The target is the very-short-patch-repair endonuclease from Corynebacterium.

Target sequence: MVETYTAAEICAHLGIGRHKLRTKLQKGEITKIDHGVYVEGSLKATDVAMALFQTHPNWILSGRSAYQMYLRQPLTLPVYFRSPRPQTNRVAEHFVVTSHRNHVVSIVNGIRMATPVLTAWDLRNEISEAEVVNFLETAYGKKTGKQKLEQDLSSMGTIPTQLRELLHTASIGADSQLEKRFYKALKGRGFEFEQNVLVGPYFWDFQSKRFKGLLIEIGAYQFHSELDTVEGQNSYIREVWKMNYAAYEGYVVLQFTAKCIDEELDACLDLVADTLKKLEGKAARRVWVPPWKWHMWIFKTVGFC

Starting minibinder sequence: DDDIMLDRVTLLIPTKDENGNETEDWDWQTVSPEAAKSFSPATKADIREKMKDALSKKQIDYLLP

All structures and binding outcomes described here are computational predictions, and none has been measured.

The first round made the binder swaps D2E/L11D. In the starting design, the backbone of loop residue D2 hydrogen-bonded to target N58 and R85, while L11, on the first strand, lay against target I107. The variant was predicted to bind far worse and was dropped. No reliable bound arrangement emerged. Placing a charge against the nonpolar I107 is a plausible cause, though neither swap was tested alone.

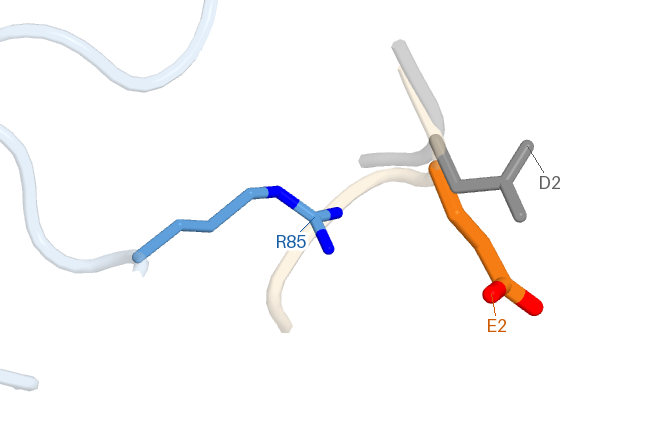
D2E beside target R85, with the old side chain gray, the new one orange and the target blue. These views use one predicted model apiece and draw its polar contacts as dashes; the text counts only contacts that most of the models share.

Next came D7P/E22D, both in binder loops. D7 rested on target H103 and shared a backbone hydrogen bond with it, whereas E22 only grazed target R72. This pair was predicted to bind worse, so the starting design remained the parent. P7 met target V105 instead, D22 had no lasting contact, and binder L6 lost its packing. Proline lacks an amide hydrogen and restricts the backbone, which may have disturbed the approach to the first strand.

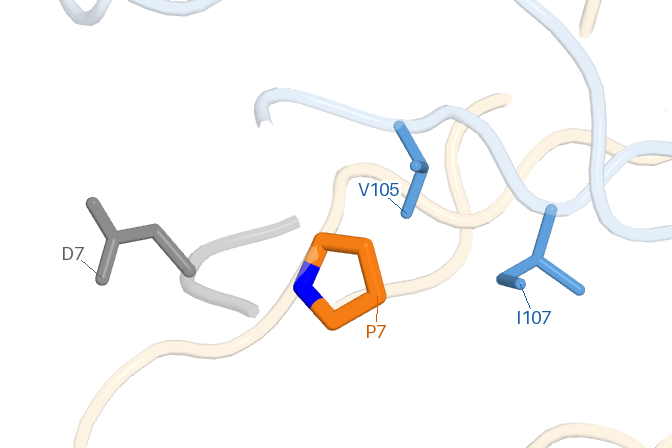
D7P near target V105 and I107, with the old binder laid onto the new pose.

Round three tried M5P/T10N. Binder loop residue M5 brushed target H103, and T10, on the first strand, paired its backbone with target V105 and I107. Predicted to bind better, this design became the parent. N10 kept the pairing, packed against target S106 and added hydrogen bonds to S106 and D152. Since P5 still only brushed H103, the asparagine amide is the likelier source of the gain, although the swaps were not separated.

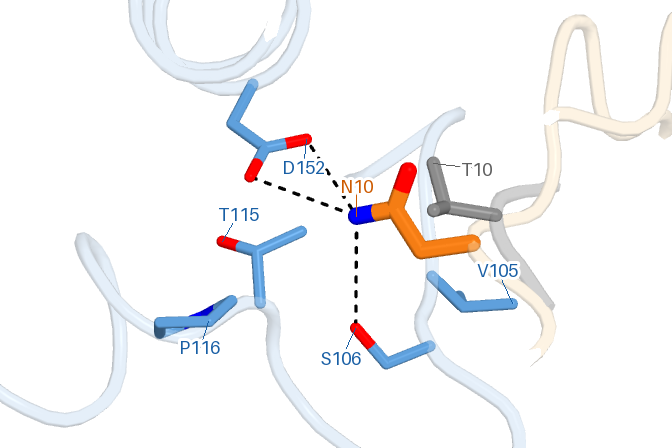
T10N among target V105, S106, T115, P116 and D152.

L6H/A54Y altered two nonpolar contacts. Binder L6 lay in a loop against target H103 and V105, while A54, on the second helix, touched target I107 and hydrogen-bonded through its backbone to target R112. The result was predicted to bind far worse and was discarded. It could not be placed on the target with confidence, leaving histidine's polarity and tyrosine's bulk as possible explanations.

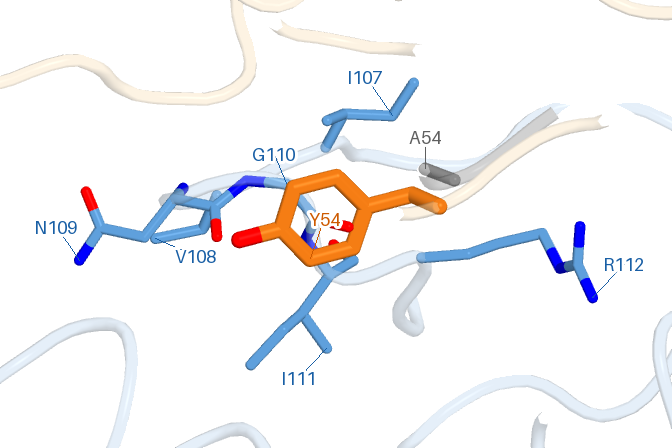
A54Y laid onto the parent's pose, near target I107, G110 and R112.

Round five, L6T/S38Y, changed the same leucine along with a serine on the binder's first helix that touched target V230. The parent stayed, as the variant was predicted to bind worse. Y38 retained the V230 contact, but T6 scarcely reached target H103 and V105. The shorter, more polar threonine probably covered that patch less well, despite some new packing elsewhere.

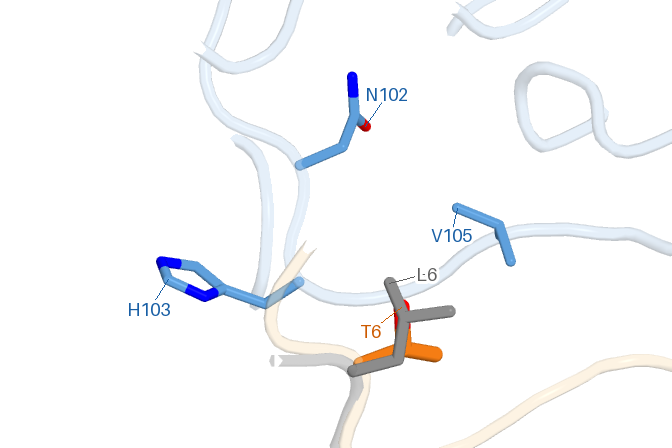
L6T beside target N102, H103 and V105.

The following round combined R8M/E24R. On the binder's first strand, R8 leaned on target V104 and Q151, and the backbone of loop residue E24 hydrogen-bonded to target R72. Predicted binding was about the same, and neither swap was adopted. M8 preserved the packing and added backbone bonds to target H103 and V105, while R24 barely reached R72. A gain in strand pairing may have been offset by bringing two arginines together.

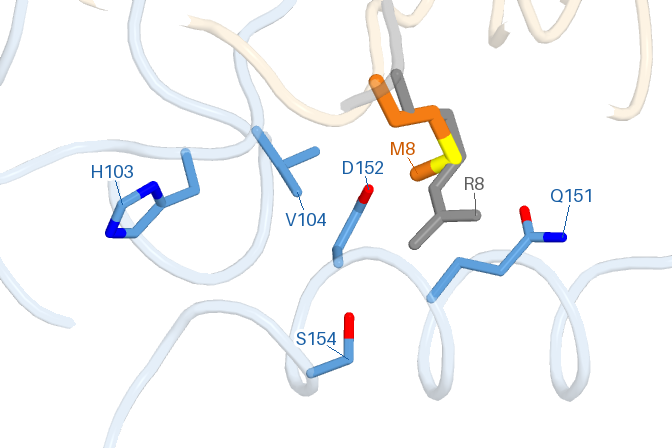
R8M among target H103, V104, Q151, D152 and S154.

Round seven made R8M/P14F. Binder R8 again began against target V104 and Q151, and P14, further along the strand, skimmed target R72 and N109. This combination was predicted to bind better, and both swaps were carried forward. M8 made the same backbone bonds as before, and F14 settled against target R72 and V108. Binder W26 traded its R72 contact for target F135 and T138, while binder E22 gained a salt bridge to R72. Comparison with round six suggests that the aromatic ring helped by filling out this patch, though keeping E24 could also have mattered.

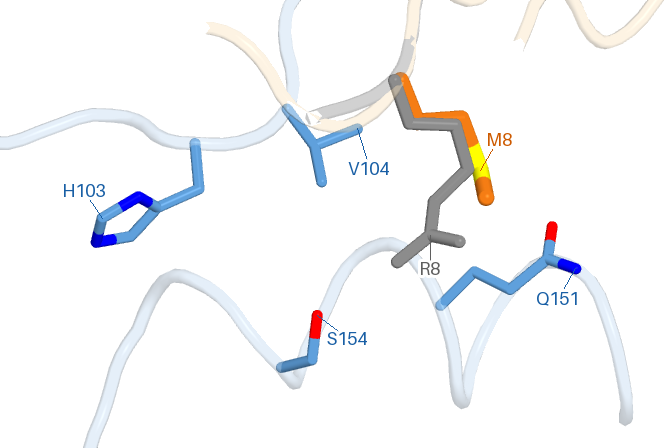
R8M with target H103, V104, Q151 and S154.

T15I/T43E/K57E changed a binder loop, the second helix and the third helix, at positions with no persistent target contact. The triple swap was predicted to bind better and became the parent. I15 just reached target K142, and neither glutamate engaged the target. The contacts do not explain this gain.

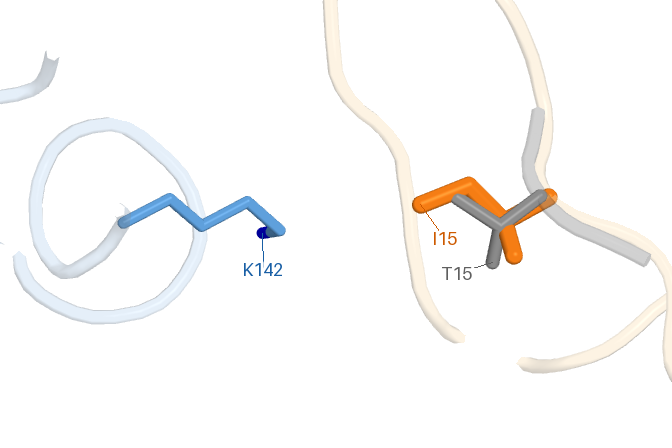
T15I next to target K142.

In round nine the swaps were N10L/L55E. Binder N10 had hydrogen-bonded to target S106 and D152, and loop residue L55 had helped cover target I107. The design was predicted to bind far worse and was set aside. No dependable complex was obtained. Either swap could be responsible, since leucine cannot make side-chain hydrogen bonds and glutamate is poorly suited to a nonpolar cluster.

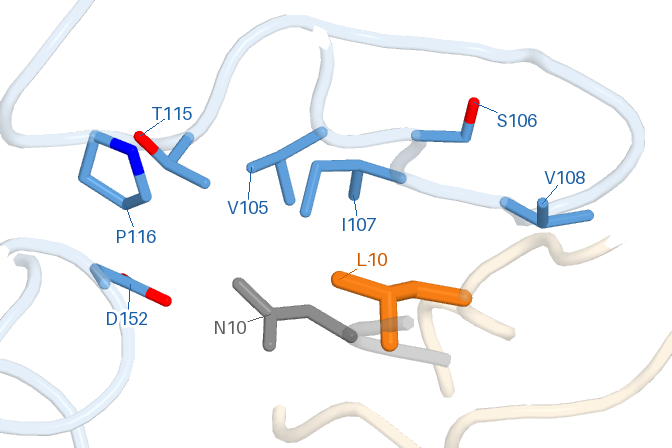
N10L near target V105, S106, I107 and D152.

Then came D2E/D53P/A54Y. By now binder D2 formed a salt bridge with target R85 as well as its backbone bonds. On the second helix, D53 grazed target G110, and A54 sat against target I107 and G110. The variant was predicted to bind worse, leaving the parent unchanged. E2 lost R85 and P53 made no stable contact. Y54 kept alanine's partners, but binder M51 came off I107. The lost salt bridge, a proline within a helix and crowding by tyrosine are all plausible costs.

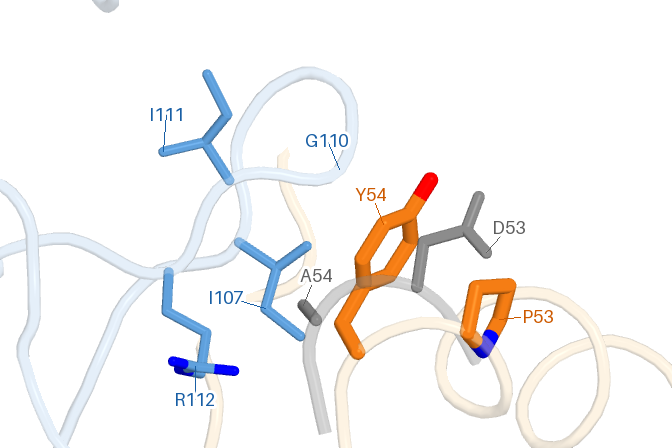
D53P/A54Y beside target I107, G110, I111 and R112.

Round eleven introduced L11W/E24Y, where binder L11 rested on target I107 and E24 lightly touched target R72. Predicted to bind far worse, it was not kept. W11 still met I107 and Y24 skimmed target L71 and R72, but on the binder's second strand, W26 lost target P116 and D27 lost target K142. The large indole may have shifted how the strands sat, though these changes hardly account for the size of the drop.

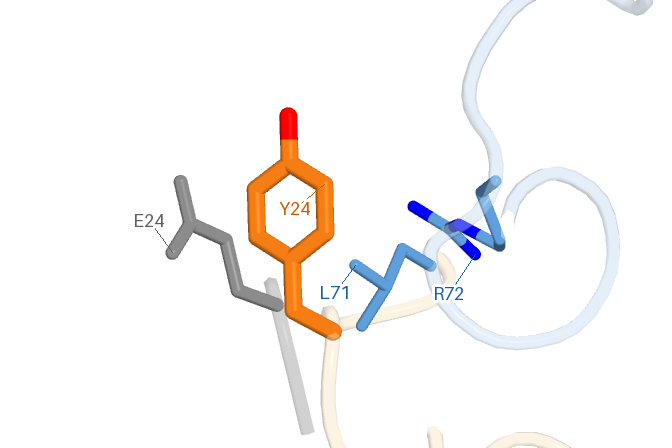
E24Y beside target L71 and R72.

D3H/N10M replaced a binder loop residue that brushed target N58 and the asparagine bonded to target S106 and D152. This design was also predicted to bind far worse and was dropped. The binder shifted position, H3 had no lasting contact, and M10 only grazed target Y70, its backbone pairing gone. Binder M8, F14 and W26 lost contacts too, suggesting that N10 had helped hold the strand in register.

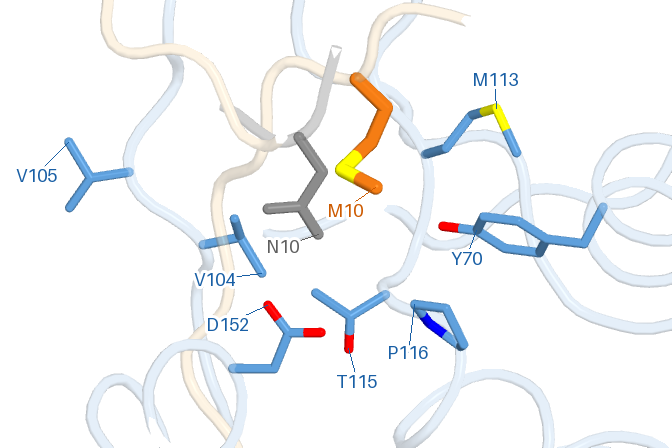
N10M near target Y70, V105, T115, P116 and D152.

Round thirteen brought D7L/I15R/K50R. Binder D7 packed and paired with target H103, while I15 and second-helix K50 made glancing contacts with target K142 and I107, respectively. The trio was predicted to bind worse, and the parent stood. L7 and R50 preserved the earlier contacts, but R15 put a positive charge near K142, and binder D27 lost both its K142 packing and its salt bridge to target K148. Repulsion at this basic patch seems the likeliest reason.

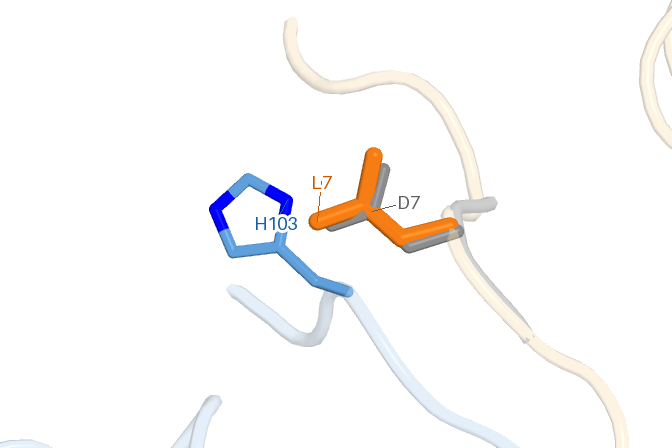
D7L beside target H103.

With N10M/Q59E, the binder's hydrogen-bonding partner for target S106 and D152 changed again, together with a third-helix glutamine bonded to target R112. The pair was predicted to bind far worse and was rejected. This time M10 kept the backbone pairing and packed against target S106, K148 and D152, while E59 formed a salt bridge with R112. Several contacts elsewhere disappeared. Packing apparently could not replace the asparagine's hydrogen bonds, although a cost from Q59E cannot be excluded.

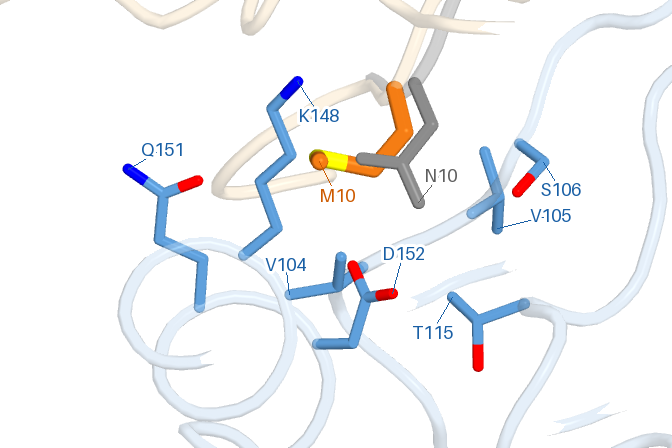
N10M among target V105, S106, K148, Q151 and D152.

Round fifteen tried N10Y/D25W/W28M. Besides N10 and its polar network, this changed binder loop residue D25, salt-bridged to target K142, and second-strand W28, nestled against target P116, A139, Y140 and K148. The variant was predicted to bind far worse and was discarded. It had no trustworthy bound arrangement, perhaps because a small amide, a complementary charge and a broad aromatic surface were all removed at once.

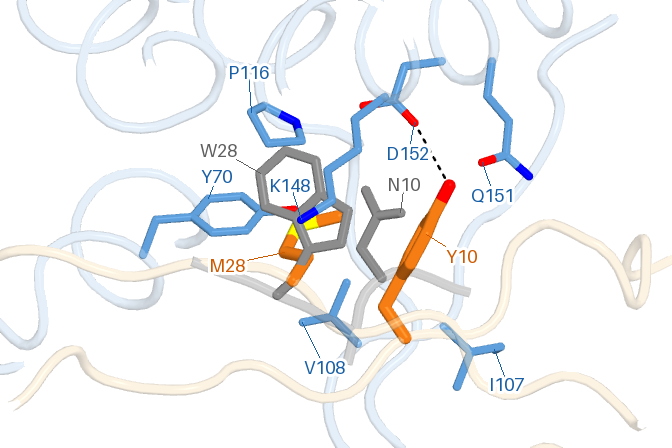
N10Y/W28M near target Y70, I107, P116, K148 and D152.

The best design overall came from round eight. It carried M5P/R8M/T10N/P14F/T15I/T43E/K57E and was predicted to bind far better than the start, with a confidently modelled interface.

Final sequence: DDDIPLDMVNLLIFIKDENGNETEDWDWQTVSPEAAKSFSPAEKADIREKMKDALSEKQIDYLLP

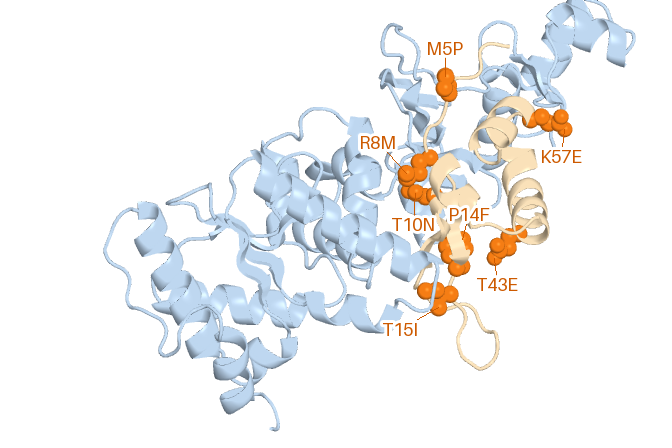
The whole final complex, with the target pale blue, the binder pale orange and side chains that differ from the start as orange spheres.

For this target, the predictions favor a binder whose residues 7 to 12 pair their backbone with target H103, V105 and I107. Within that stretch, they favor asparagine at position 10, compact and able to hydrogen-bond to target S106 and D152. Nonpolar side chains flank the pairing: binder L6 covers target H103 and V105, M8 lies on target V104 and Q151, and binder V9, L11, M51, A54 and L55 surround target I107. Binder L12 and the aromatic F14, W26 and W28 cover the surface around target Y70, V108, P116 and Y140. Acidic binder residues D2, E22, D25 and D27 meet target R85, R72, K142 and K148, respectively.

Because swaps always came in groups, the cautions are inferences. The most consistent is to avoid larger nonpolar or aromatic side chains at binder position 10. The predictions also disfavored designs with charge or added bulk against target I107, a polar replacement for binder L6, proline at binder position 7 or 53, or a positive charge beside target K142.